User: The target is the ATP synthase F1 delta subunit from Gammaproteobacteria: VENQSVEKWQNMLAFTSEVTRNEQVGELLSGSIAPDRLAKTYISVCGDEIDEHVQNLIRIMAENGRLSTLPEVLAQFIQLRDTLE

The starting nanobody is: QVQLVESGGGLVQAGGSLRLSCAASGFIDSHPIMHWYRQAPGKEREWVAAIVTGIGDTHYADSVKGRFTISRDNAKNTVYLQMNSLKPEDTAVYYCNVVTKDRLRRLVNYWGQGTQVTVSS

Folding the sequences together gives this model.
């Protein structure tokens, strides 16, 4: 059952990268919004497309000012997966 | 398909008030963000305000804080922008934008055609 988590996690990261790249979402990401409110906004947009683990990742990235780097994180994850296969 | 129609624009004297409405037709999936943008002639489109409908948070550009209020009614299909203490610099076409998921679970944007607001001195 849990052996499906890598593919599920990749799908969740792909969706969150799409959210991060959205220009209208980007207006909020680059503003002066507090990290916890920004994380809540991002999580609300994603809805049921993400689980609690990705929610926690979003919170951590927002606190560190790195939420905008999700596309780069996903690209690196995909590249690492491709080299292991 | 979603269509957005803005209304409530017009001519108003400085210091006056207007209330803009953005009515959505069609299906909007869960957890949208609704924005107001504005664009004055010869200038870039400027973000004005946002409401995150899933959690109810509102956000404003510094140039409008304290004067403008974004809100949404219980029907979930209409967003408002109450504009108070209007200034000539608020003159612009105001656009409604919705960020939401479509039926294919992809993130999409919908834009209205805009409503003109003119603030005379």
């Amino acid at each position: 059952v849990e052996n499906q988590s890598v593919e599920k996690w990749q799908n969740m990261l792909a969706f969150t990268s799409e959210v991060t790249r959205n220009e209208q979402v980007g207006e909020l990401l680059s503003g002066s919004i507090a990290p916890d409110r920004l994380a809540k906004t991002y999580i609300s947009v994603c809805g049921d497309e993400i689980d609690e683990h990705v929610q926690n990742l979003i919170r951590i990235m927002a606190e560190n000012g790195r939420l905008s780097t999700l596309p780069e994180v996903l690209a690196q994850f995909i590249q690492l997966r491709d080299t292991l296969e | 398909q979603v269509q957005l129609v803005e209304s409530g624009g017009g001519l108003v004297q400085a210091g006056g008030s207007l209330r803009l409405s953005c009515a959505a037709s069609g299906f909007i999936d869960s957890h949208p963000i609704m924005h107001w943008y504005r664009q004055a002639p010869g200038k870039e489109r400027e973000w004005v305000a946002a409401i995150v409908t899933g959690i109810g948070d509102t956000h404003y550009a510094d140039s409008v804080k304290g004067r403008f209020t974004i809100s949404r009614d219980n029907a979930k299909n209409t967003v408002y922008l109450q504009m108070n203490s209007l200034k000539p610099e608020d003159t612009a076409v105001y656009y409604c934008n919705v960020v939401t998921k479509d039926r294919l679970r992809r993130l999409v944007n919908y834009w209205g055609q805009g409503t003109q607001v003119t603030v005379s001195s």

Where do they meet?

Expert: On a mostly helical surface. The binder's CDR1 and framework cover target Q24, E27 and L28, CDR2 meets target R37, K40 and T41, and CDR3 reaches target F15, V19 and the acidic loop pair D48 and E49. All structures and binding effects here are computed, not measured.

User: What do the binder swaps G54→I + D57→P + V99→L do?

Expert: The mutant ranks worse. In CDR2, G54 grazes target S44 and D57 forms a salt bridge with target R37, while V99 in CDR3 rests against target Q24. No reliable pose emerges, but proline cannot keep that bridge, which may contribute.

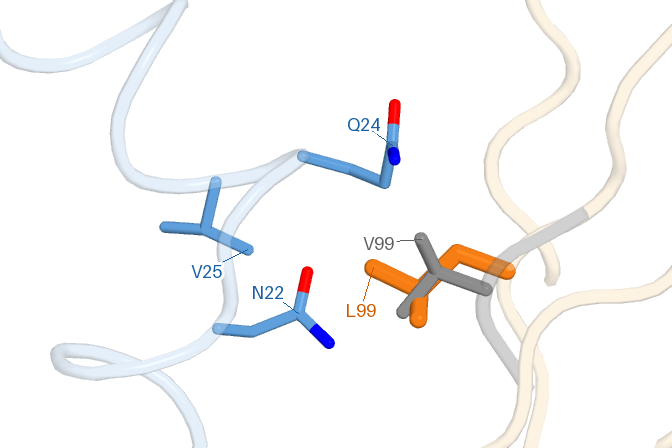
V99→L near target N22, Q24 and V25, with the old side chain gray, the new one orange and the target blue. Only one of the repeated predictions is pictured each time, with dashes for its possible hydrogen bonds; the discussion ignores those that don't recur across predictions.

User: And H35→Q + R105→K + L107→T?

Expert: Predicted affinity decreases sharply. H35 in CDR1 hydrogen-bonds to the target's Q24 backbone. In CDR3, R105 pairs with the acidic loop and L107 lies against target E18, V19 and N22. The new pose is uncertain, though small, polar threonine may cover that patch poorly.

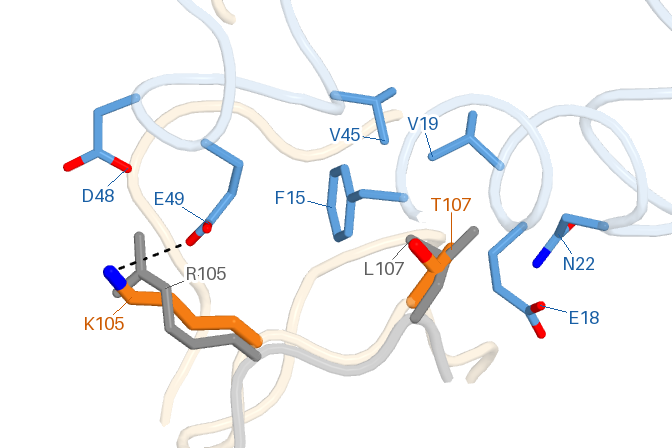
L107→T and R105→K with target E18, V19, D48 and E49.

User: What about G54→D + K101→R?

Expert: It underperforms in silico. D54 gains a hydrogen bond to target S44. In CDR3, R101 keeps lysine's contacts with target F15 and D48 but loses E49, and binder Y37 loses its hydrogen bond to target E27. Keeping the charge is apparently no guarantee of keeping the contacts.

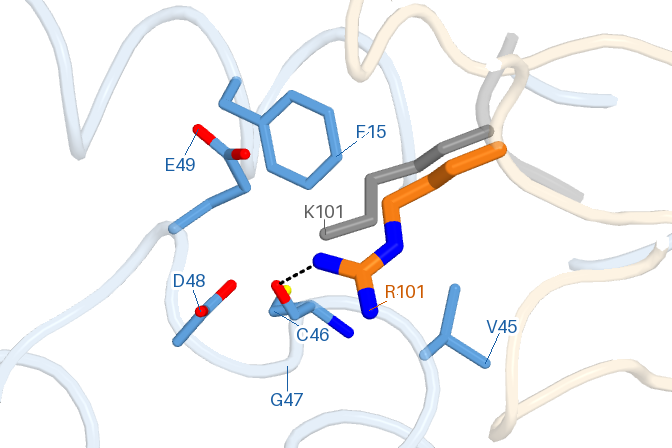
K101→R beside target F15, D48 and E49.

User: How does K101→W + L107→F fare?

Expert: It is predicted to bind far more weakly. Tryptophan cannot replace K101's salt bridges to the acidic loop, and phenylalanine may fit poorly where leucine meets target V19. Without a dependable pose, both explanations are inferences.

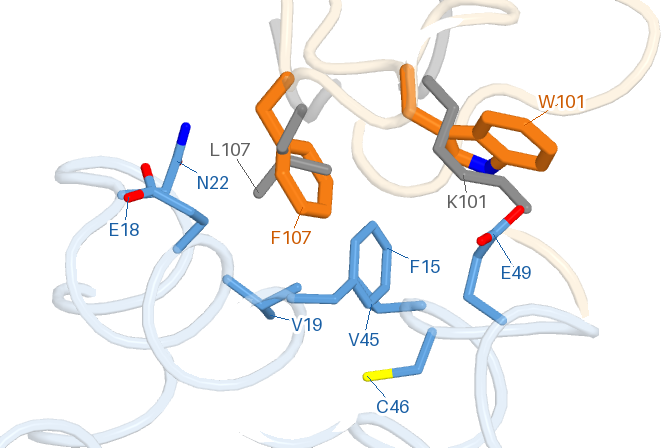
L107→F and K101→W among target F15, V19 and E49.

User: G54→F + V99→F + L107→S?

Expert: This ranks far worse, and its placement is unresolved. The rings might crowd target S44 and Q24, while serine offers little of leucine's nonpolar surface.

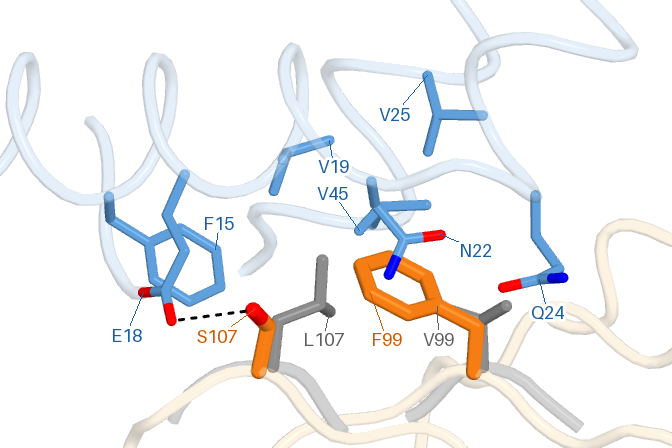
L107→S and V99→F near target V19, N22 and Q24.

User: What happens with R105→V + R106→F?

Expert: The pair is predicted to impair binding. R106 in CDR3 only brushes target E18, whereas R105 bridges to target D48 and E49. Losing that attraction is a plausible cause, though the mutant cannot be placed reliably.

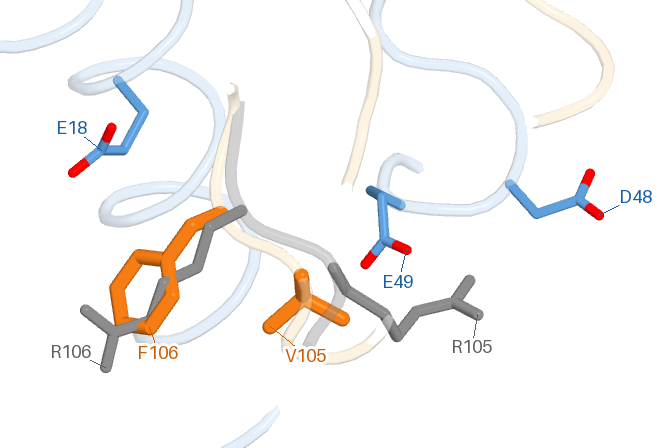
R105→V and R106→F with target E18, D48 and E49.

User: And V52→F + V99→L?

Expert: Predicted affinity decreases greatly. V52 in CDR2 sits against target T41, and V99 against target Q24. Larger side chains may not fit, but no trustworthy pose confirms this.

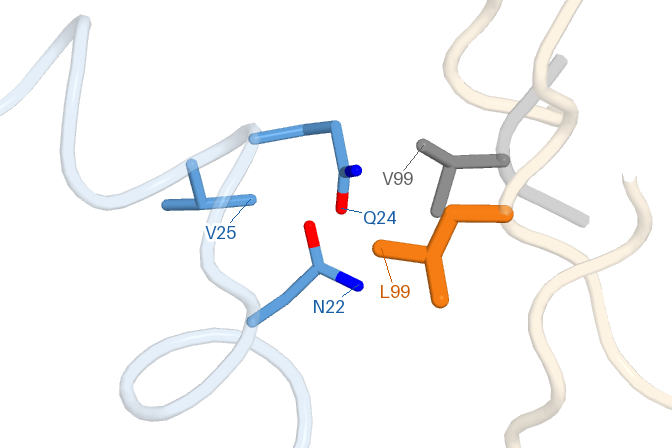
V99→L beside target N22, Q24 and V25.

User: How about V52→L + K101→L + N109→S?

Expert: It underperforms badly in silico, with no clear pose. N109 in CDR3 only skims target N22 and Q24, so suspicion falls more on losing K101's salt bridges or altering the fit against target T41.

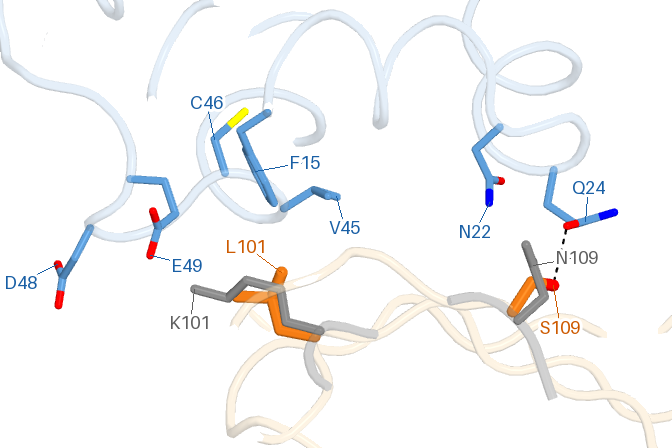
K101→L and N109→S with target N22, Q24, D48 and E49.

User: What does P32→G + L104→R do?

Expert: It is predicted to improve binding and replaces the start as the working design. Neither position, in CDR1 and CDR3 respectively, touches the target steadily before or after. Binder I33 gains contact with target V25, perhaps because glycine loosens the loop, but direct contacts don't explain the result.

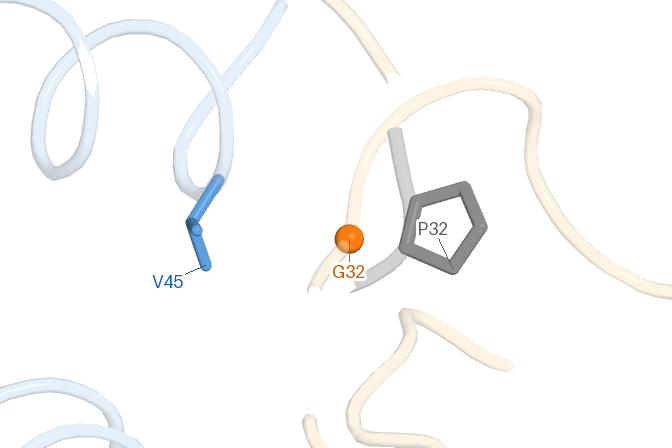
P32→G near target V45.

User: And G32→S + D57→A + R105→K?

Expert: This ranks worse than the working design. S32 stays clear of the target and K105 preserves the bridge to target E49, but A57 gives up the one to target R37, a likely cost. Binder H35 also loses its hydrogen bond to target Q24.

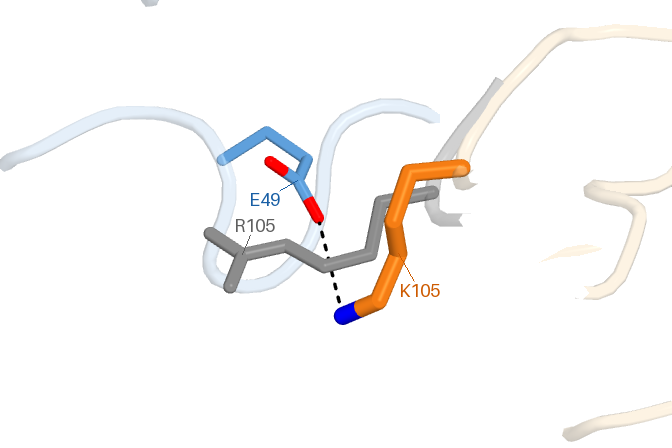
R105→K beside target E49.

User: What about V52→E + R105→H?

Expert: Much weaker binding is predicted. E52 still touches target T41 and adds a hydrogen bond to S44, while H105 trades the salt bridge with target E49 for a hydrogen bond. Binder H35's hydrogen bond disappears too. The new bonds may not repay the lost ion pair and the cost of drawing glutamate out of water.

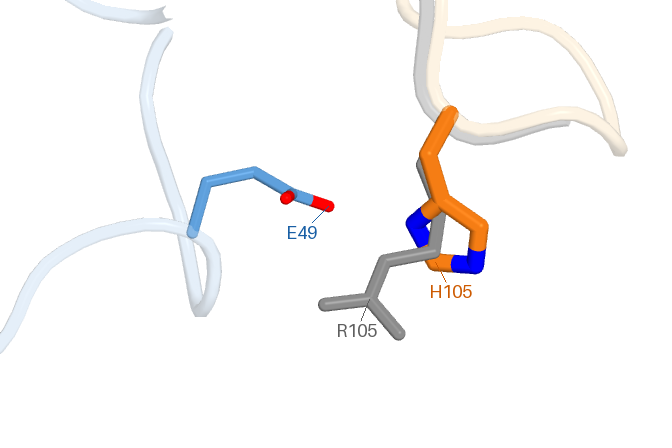
R105→H next to target E49.

User: V52→S + G54→N + L107→Y?

Expert: The mutant ranks far worse, and its geometry is uncertain. In the working design, L107 nestles among target F15, E18, V19 and N22, and V52 meets target T41. Smaller and larger replacements alike accompany losses at both positions, suggesting that shape matters.

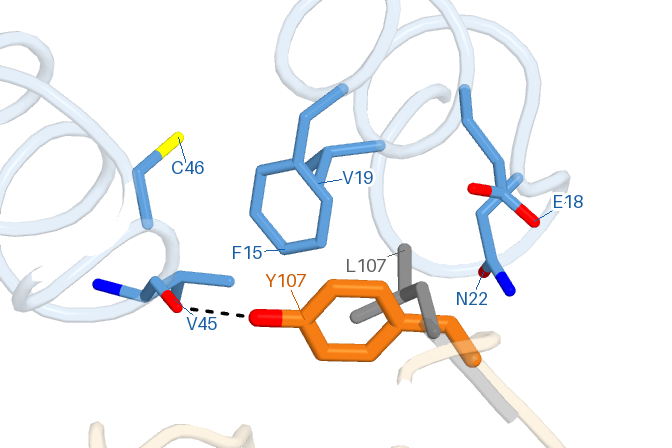
L107→Y among target F15, E18, V19 and N22.

User: How does H35→F + I55→E + N109→T fare?

Expert: Predicted affinity increases, and all three swaps join the working design. F35 gives up histidine's hydrogen bond but touches nonpolar target L28 as well as Q24. In CDR2, I55 merely leans on target K40, whereas E55 forms a salt bridge with it and hydrogen-bonds to target S44. T109 turns glancing contacts with target N22 and Q24 into hydrogen bonds. Any of these could contribute.

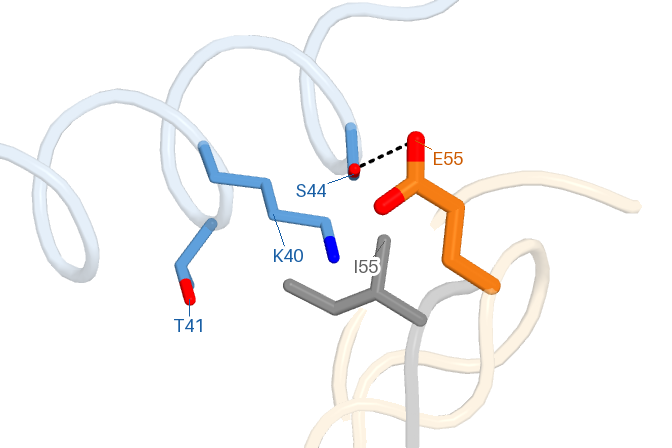
I55→E with target K40, T41 and S44.

User: And I33→F + E55→N + N97→M?

Expert: These are predicted to impair binding severely. Binder I33 in CDR1 contacts target V45, and N97 in CDR3 contacts target Q24. Extra bulk may disturb both, and neutral N55 cannot form a salt bridge with target K40. The pose is too uncertain to say more.

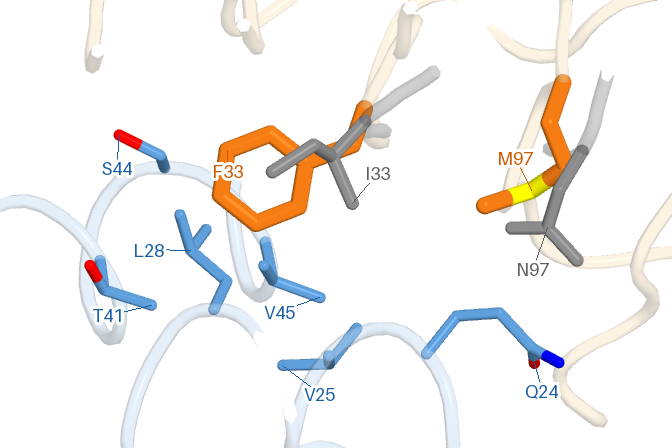
I33→F and N97→M near target Q24, L28 and V45.

User: What happens with F35→L + R105→D?

Expert: It underperforms in silico. L35 keeps target Q24 but no longer reaches L28. D105 replaces salt bridges to the acidic loop with a negative charge close to target E49, which probably repels it.

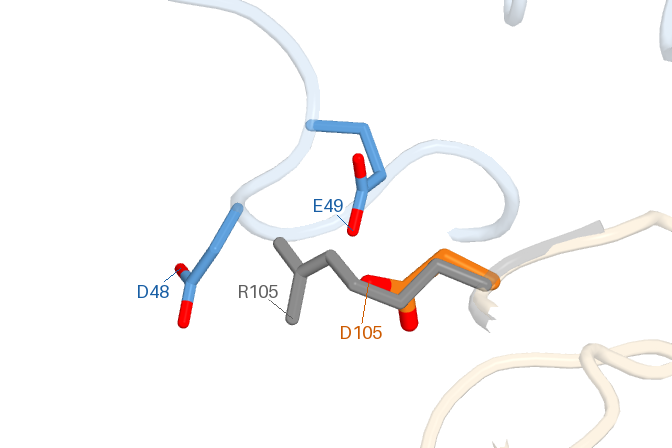
R105→D beside target D48 and E49.

User: What about T53→R + T58→N?

Expert: This CDR2 mutant is predicted to bind more tightly and becomes the working design. Position 53 has no steady contact either way, and N58 retains threonine's backbone hydrogen bond to target R37. Nearby, V52 gains packing with target S44 and D57 with target R37. E55 loses its bridge to target K40 and now bonds to S44 through backbone. The loop may be resettling, but these mixed changes give no clear explanation.

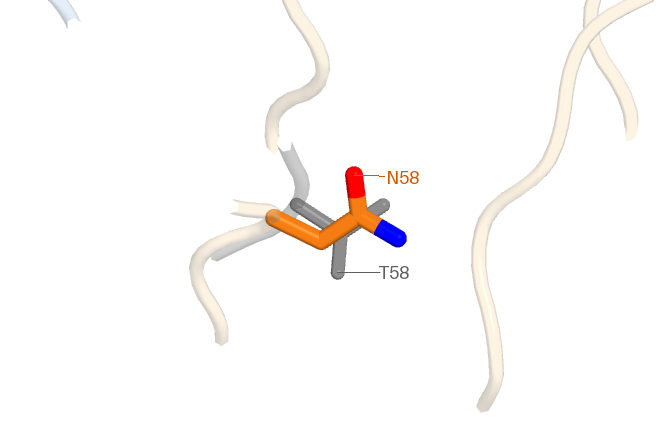
T58→N, with no target residue near enough to draw.

User: And I33→F + G54→R + R105→Y?

Expert: Predicted affinity decreases steeply. F33 still meets target V45, and R54 only grazes target S44, as glycine does. Y105 lies against target N11 and E49 without arginine's salt bridge, and binder D57 loses its bridge to target R37. Those lost charge pairs may explain the drop.

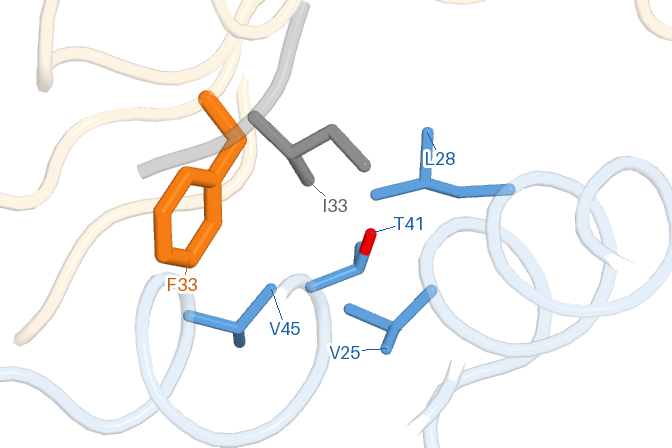
I33→F among target V25, L28, T41 and V45.

User: Which design comes out best?

Expert: The one carrying P32→G + H35→F + T53→R + I55→E + T58→N + L104→R + N109→T. It ranks far better than the start, and its interface is modelled with confidence.

Its sequence is: QVQLVESGGGLVQAGGSLRLSCAASGFIDSHGIMFWYRQAPGKEREWVAAIVRGEGDNHYADSVKGRFTISRDNAKNTVYLQMNSLKPEDTAVYYCNVVTKDRRRRLVTYWGQGTQVTVSS

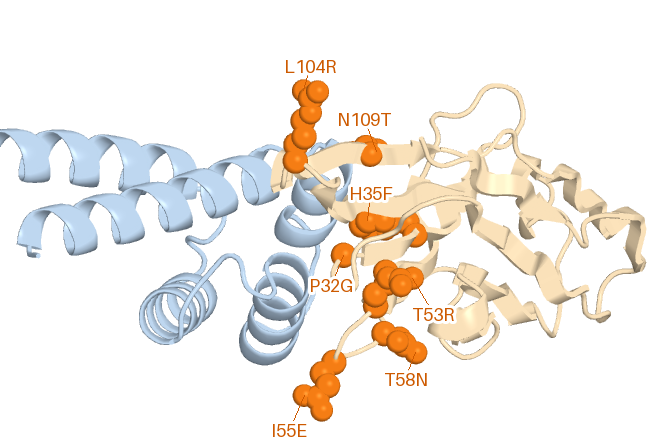
The final complex, with the target pale blue, the binder pale orange and the changed side chains as orange spheres.

User: What does this target want from a binder?

Expert: The predictions favor complementary charges around a closely fitting center. Binder K101 and R105 supply positive charge to the target's D48 and E49 loop, and D57 supplies negative charge to target R37. Aliphatic side chains suit the packing sites: binder L107 against target F15 and V19, V52 against target T41, and binder I33 against target V45. Aromatic F35 covers target Q24 and L28, while Y37, E55 and T109 make hydrogen bonds with target E27, S44 and N22, respectively. G32, R53 and R104 accompany gains without steady contacts of their own.

The predictions disfavor removing those paired charges, placing an acid near target E49, replacing binder V52, G54 or L107, and enlarging binder I33 or V99. Because every mutant combines swaps, these preferences are inferred from patterns rather than from isolated effects.